The starting design was a 126-residue nanobody, modelled against the helices of a DUF4168 domain-containing protein from Spirulina subsalsa. All structures and changes in binding described here came from computation, not experiment. Residues are numbered sequentially along each chain, without an antibody numbering scheme.

Target: MAVAASEQTTVNHYIAQASGAAISERELAQFVSAWQKLGEIELAFRESAVEIVEEQGFTPERFNAILEAFRNQAEPTPALTNQEKEKLDTIVAQIEPLRQRTQVQMENALQSEGLAPDRFSEIYNTIQQDETLQQRVQQMMESQIGQ

Starting nanobody: QVQLVESGGGLVQAGGSLRLSCAASGRTFSISPMGWFRQAPGKEREIVGAIRLLAGVTYYADSVRGRVTISRDYAQNTVYLQMNSLKPEDTAVYYCAAGTDFLNLRVIKEEEYDYWGQGTQVTVSS

The two are predicted to dock like this:
Amino acid sequence: MAVAASEQTTVNHYIAQASGAAISERELAQFVSAWQKLGEIELAFRESAVEIVEEQGFTPERFNAILEAFRNQAEPTPALTNQEKEKLDTIVAQIEPLRQRTQVQMENALQSEGLAPDRFSEIYNTIQQDETLQQRVQQMMESQIGQ
Amino acid sequence: QVQLVESGGGLVQAGGSLRLSCAASGRTFSISPMGWFRQAPGKEREIVGAIRLLAGVTYYADSVRGRVTISRDYAQNTVYLQMNSLKPEDTAVYYCAAGTDFLNLRVIKEEEYDYWGQGTQVTVSS
Repeated sequence: MAVAASEQTTVNHYIAQASGAAISERELAQFVSAWQKLGEIELAFRESAVEIVEEQGFTPERFNAILEAFRNQAEPTPALTNQEKEKLDTIVAQIEPLRQRTQVQMENALQSEGLAPDRFSEIYNTIQQDETLQQRVQQMMESQIGQ
Repeated sequence: QVQLVESGGGLVQAGGSLRLSCAASGRTFSISPMGWFRQAPGKEREIVGAIRLLAGVTYYADSVRGRVTISRDYAQNTVYLQMNSLKPEDTAVYYCAAGTDFLNLRVIKEEEYDYWGQGTQVTVSS
């Protein structure tokens, strides 16, 4: 019903202005735990992506040289071969399924912490503009790592 | 290494909509976050919004919240900025940016971004 869509839009409008709501210590702890799990999952993704790059025959030295040349808007030395260009295309094609699986892992990690996705996003956005919360989150992350 | 190319800018009437695209080439698996910044004439460059690609977590500046959406196309490694209800004050050069420090919580600071596009002009006429 167009009424249901209209009602959901109105409800989302009112719910979305919860930025003034206090963030409890429990919610902040849930956020920190979720954030750390996301970091671990992203690190695992990076390591797997490096393996894909190396399996295509790029040495770390050659790959880093290519990246450095691109960062400086310069031609790699020696120049990219046609084979290297094709291998880069293959790397992209292999990384896409890995990215999709990693996204699912991240969604599951957020769900497992018991913090609704909308509330997680609300906390994340509030932290961006609140230096006191940023410091508190940093303290909590350091405490959890020390445990 | 990453190269970023923005497209989709142009002239639009106030109240209208525009979708900007940021295509990444040379792709690194380590790109995150990706952000959209803008610079109006005579003003400092400011964040419009950002997304952490793998987690999909978004941030939007207060000046645009509710009027913009950042999304991505995983297959094309492209990030979009959908802008609605455009106002003359949205007139600016819009830049796509990408960072590589996925552990840094902050996404609003320019220094967190290592790669930048050339920018695309958006002009909103009254």

All three binding loops touched the target. In CDR1, Phe29 lay against a greasy patch including the target's Ala49, Val53 and Phe63. In CDR2, Leu54 met the target's Phe45 and Met106, and Val57 met its Phe120 and Tyr124. CDR3 set Leu105 among the target's Phe31, Trp35 and Tyr124. Each candidate was made from the best design so far, called the reference, and compared with it.

The first candidate, A55S in CDR2, scored above the starting design and became the reference. Alanine had only grazed the target's Leu38 and Met106, whereas serine rested against Met106. No new hydrogen bond appeared, so the benefit may have come from a snugger fit.

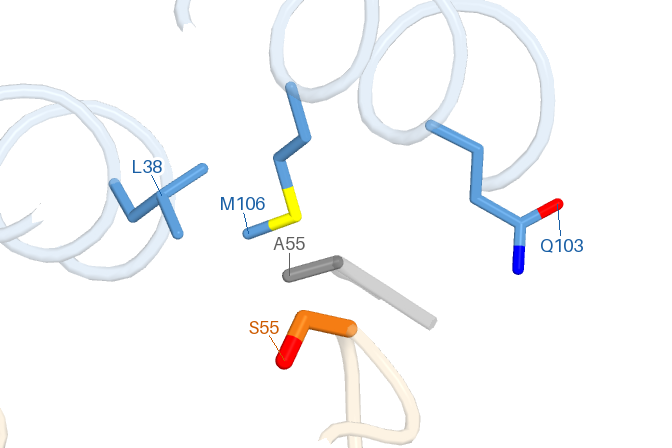
A55S near the target's Leu38, Gln103 and Met106, with the old side chain in gray, the new one in orange and target residues in blue. Dashes in these pictures mark polar contacts in a single prediction; the description keeps to bonds found in a majority of the models.

Y59D, also in CDR2, scored far below the reference. Tyrosine had lain against the target's Asn125 and Gln128, and with aspartate the nanobody could not be placed reliably. A short, charged side chain was probably a poor substitute for a broad ring on these neutral amides.

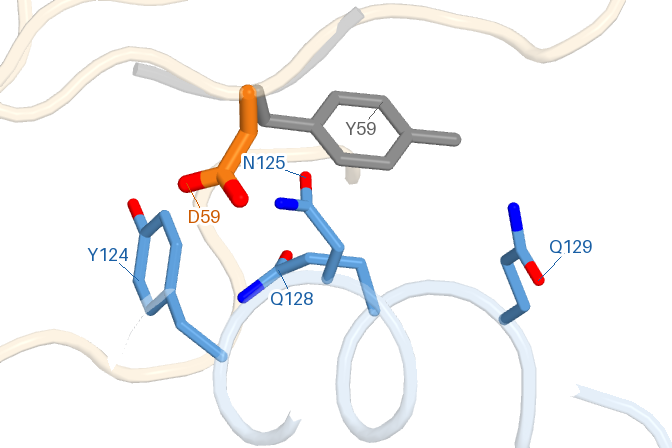
Y59D laid onto the earlier pose, beside the target's Tyr124, Asn125, Gln128 and Gln129.

With F102S+I108K in CDR3, the design was expected to be a stronger binder, and both mutations were kept. Ser102 gave up phenylalanine's contact with the target's Arg46 but stayed against Gly39, Glu42 and Leu43, adding a hydrogen bond to the Gly39 backbone. Lys108 touched the target's Gln128, as isoleucine had. The binder's Ser32 also gained a hydrogen bond to Glu42. The smaller residue may have let the loops settle closer, though neither mutation was tested alone.

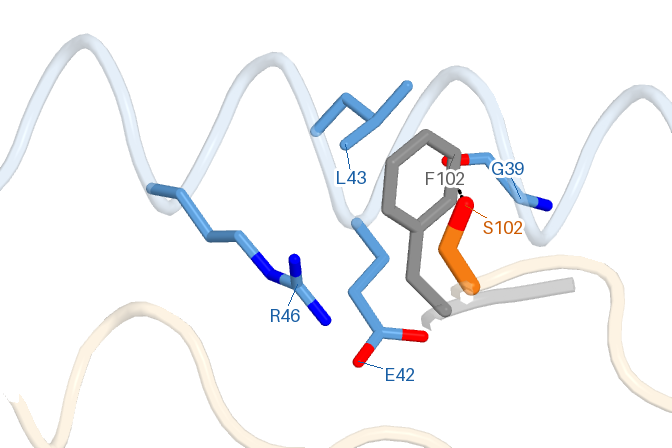
F102S beside the target's Gly39, Glu42, Leu43 and Arg46.

S32N in CDR1 scored below the reference. Asparagine still hydrogen-bonded to the target's Glu42, but the binder's Ser102 lost its hold on Gly39 and Leu43. The bulkier side chain may have nudged CDR3 out of place.

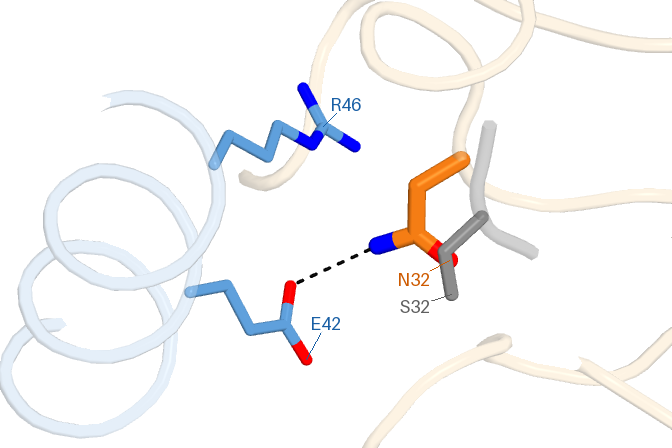
S32N with the target's Glu42 and Arg46.

The CDR2 mutation R52F was expected to give a weaker binder. Arginine had leaned on the target's Trp35 while forming a salt bridge with Glu42. Phenylalanine kept Trp35 and reached Tyr124, but could not pair with the acid. The extra hydrophobic contact apparently did not make up for the lost charge.

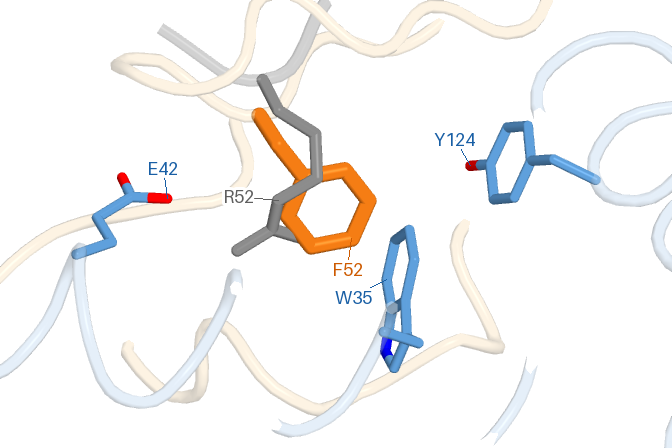
R52F among the target's Trp35, Glu42 and Tyr124.

Next came S30F+T100G, spanning CDR1 and CDR3, which scored below the reference. Both original residues had hydrogen-bonded through their backbones to the target's Arg46. Phe30 lay against the target's Phe45 instead, and Gly100 only brushed Arg46. Losing those bonds plausibly hurt, a reminder that swapping side chains can disturb backbone contacts too.

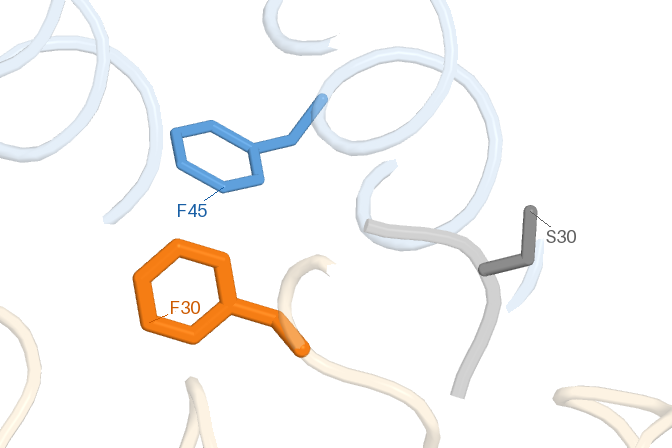
S30F near the target's Phe45, with the old binder laid onto the new pose.

P33I in CDR1 scored above the reference and was carried forward. Proline had made no lasting target contact, and isoleucine only skimmed the target's Tyr124. The neighboring Ser32, however, gained a hydrogen bond to the target's Arg46, while Ser102 lost its bond to Gly39. The benefit was perhaps indirect, with removal of proline's backbone constraint letting Ser32 find a better position.

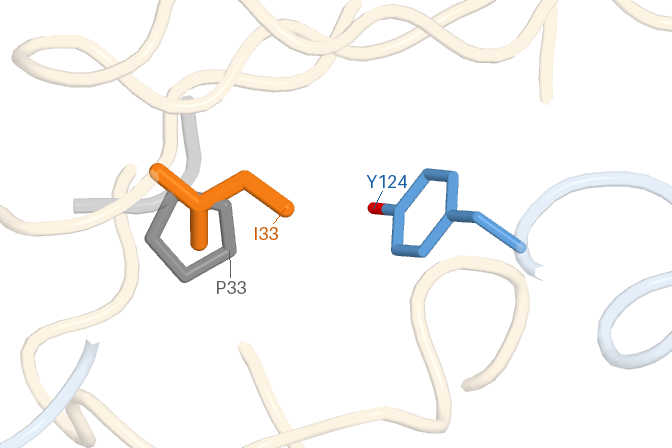
P33I and the target's Tyr124.

The CDR3 pair L103V+R106Y was expected to be a much weaker binder. Val103 kept a backbone hydrogen bond to the target's Trp35 but lost leucine's packing against Trp35 and Gln36. Tyr106 stayed on the target's Gln134 and added a bond to its backbone. Farther away, the binder's Ser30, Ser32 and Thr100 all lost their bonds to Arg46. That wider disruption may explain the drop, but it could not be pinned on either mutation.

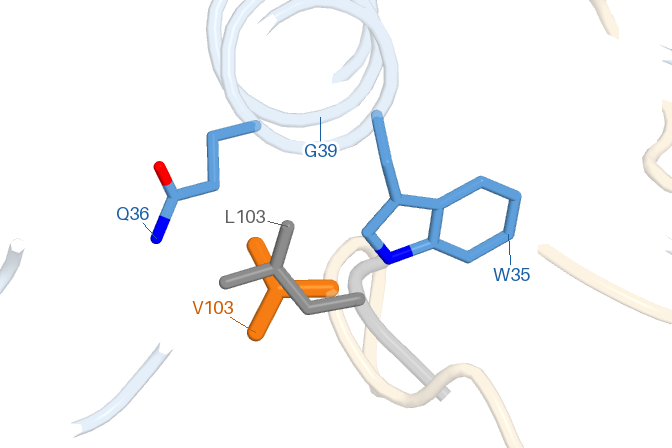
L103V beside the target's Trp35, Gln36 and Gly39.

L103M on its own scored about level with the reference, which kept its leucine. Methionine preserved the backbone bond to the target's Trp35 and the contact with Gln36, and traded packing against Trp35 for Gly39 and Glu40. A long, flexible hydrophobic side chain seemed to serve about as well here.

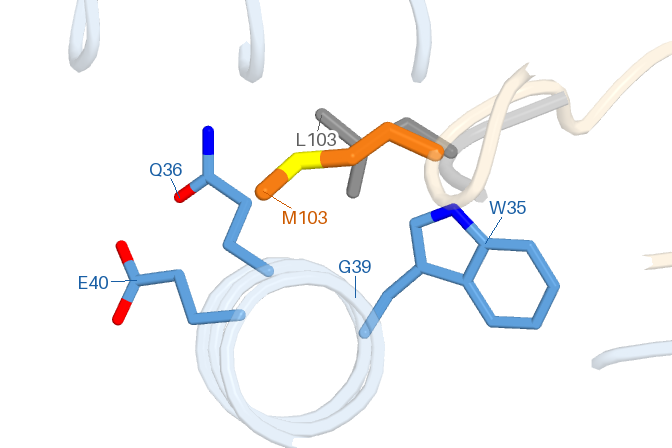
L103M with the target's Trp35, Gln36, Gly39 and Glu40.

Y59F likewise scored about the same and was not adopted. Phenylalanine rested on the target's Gln128 just as tyrosine had. Together with the aspartate result, this suggested that the ring mattered and the hydroxyl was dispensable.

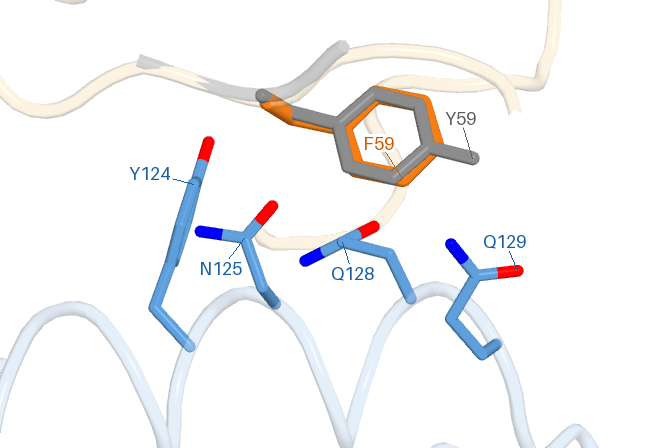
Y59F beside the target's Tyr124, Asn125, Gln128 and Gln129.

With G26R in CDR1, the nanobody was expected to be a weaker binder. Arginine touched the target's Asn64 but lost glycine's backbone hydrogen bond to it. The binder's Thr28 also lost its bond to Asn64, and Arg27 its salt bridge with the target's Glu61. Glycine may have allowed a backbone shape that lined up this whole stretch.

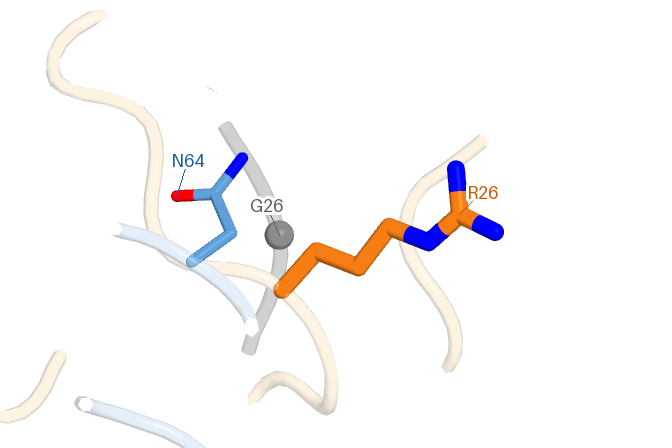
G26R next to the target's Asn64.

S32G+R106Q scored far below the reference. Without the serine hydroxyl, position 32 lost its hydrogen bonds to the target's Glu42 and Arg46. Position 106 in CDR3 left the target's Gln134 for Asn64 and Leu67, as the whole nanobody adopted a different pose. The pair seemed to undermine the original arrangement, though the share of each mutation was unclear.

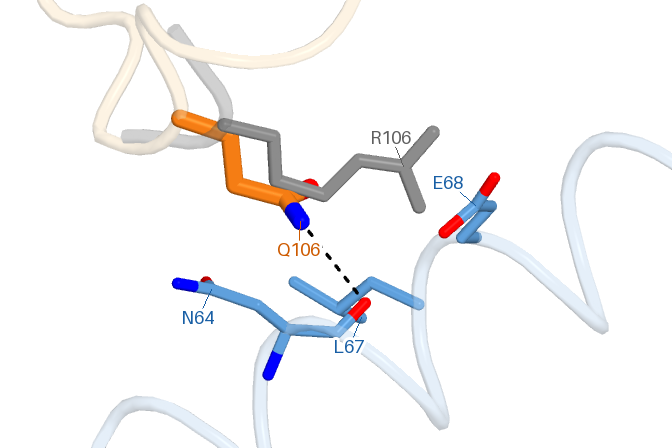
R106Q near the target's Asn64, Leu67 and Glu68, with the old binder laid onto the new pose.

For F29Y+T58D, in CDR1 and CDR2, the design scored on a par with the reference, which stayed in place. Tyr29 touched the target's Ala49 and Val50 but gave up Val53, Phe63 and a backbone bond to Arg46. Asp58 retained threonine's backbone bond to the target's Asn125. Other CDR1 contacts also slipped, so the contacts did not readily explain the even result.

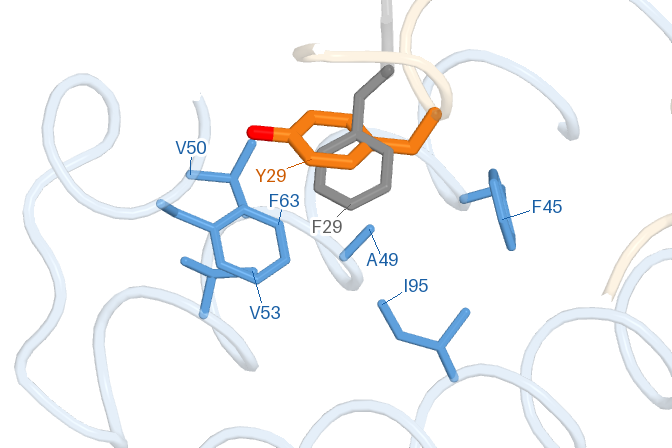
F29Y among the target's Phe45, Ala49, Val50, Val53, Phe63 and Ile95.

S102F+K108I, which reversed the earlier CDR3 pair, scored below the reference. Both positions touched the same target residues as before, but the binder's Thr58 lost its backbone bond to Asn125, and Leu103 its packing against Trp35. This supported the serine and lysine as a pair, again without separating them.

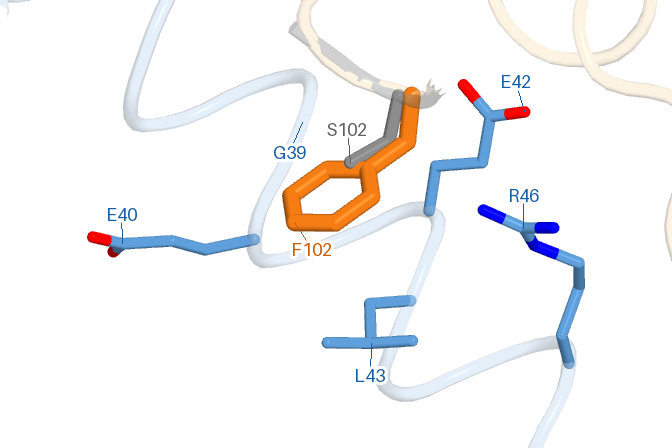
S102F beside the target's Gly39, Glu40, Glu42, Leu43 and Arg46.

S32N+K109E was expected to be a weaker binder. Asn32 merely touched the target's Glu42, losing serine's hydrogen bonds to it and to Arg46. In CDR3, Lys109 had formed a salt bridge with the target's Glu131, while glutamate, with the same charge as that partner, made no lasting contact. Asparagine had already fared poorly alone, so the charge reversal's own cost remained uncertain.

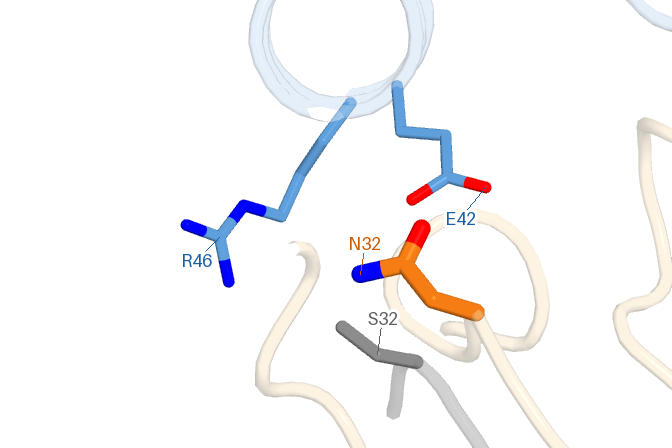
S32N with the target's Glu42 and Arg46.

The best design overall was the reference carrying P33I+A55S+F102S+I108K. It scored far above the starting nanobody, and its interface was predicted with confidence.

Final nanobody: QVQLVESGGGLVQAGGSLRLSCAASGRTFSISIMGWFRQAPGKEREIVGAIRLLSGVTYYADSVRGRVTISRDYAQNTVYLQMNSLKPEDTAVYYCAAGTDSLNLRVKKEEEYDYWGQGTQVTVSS

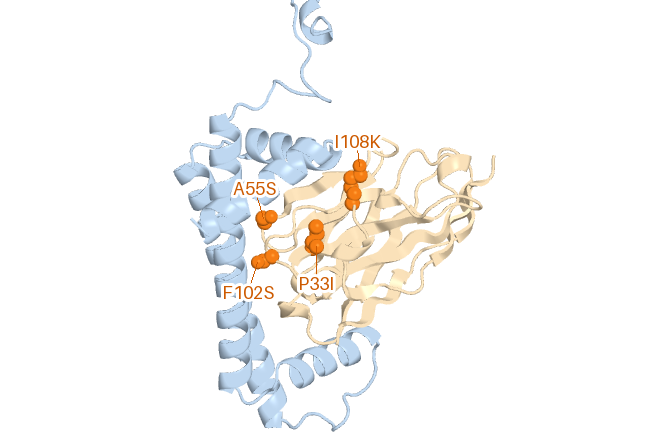
The final complex, with the target in pale blue, the binder in pale orange and side chains that differ from the start as orange spheres.

For this target, the predictions favored a precise polar fit around its Glu42 and Arg46. The binder's Ser32 bonded to both, Arg52 paired with Glu42, and the backbones of Phe29, Ser30 and Thr100 held Arg46. They also favored isoleucine over proline at binder position 33, serine over alanine at 55, glycine over arginine at 26, and Ser102 together with Lys108. Position 59 appeared to need an aromatic ring against the target's Gln128, while 103 accepted leucine or methionine.

Hydrophobic contact came from the binder's Phe29, Leu54, Val57 and Leu105, although the last three were never varied. Its Arg27 and Lys109 supplied positive charges for the target's Glu61 and Glu131. The predictions argued against aspartate at 59, asparagine at 32, phenylalanine in place of Arg52, and combinations that gained a local contact while losing the hydrogen bonds to the target's Arg46.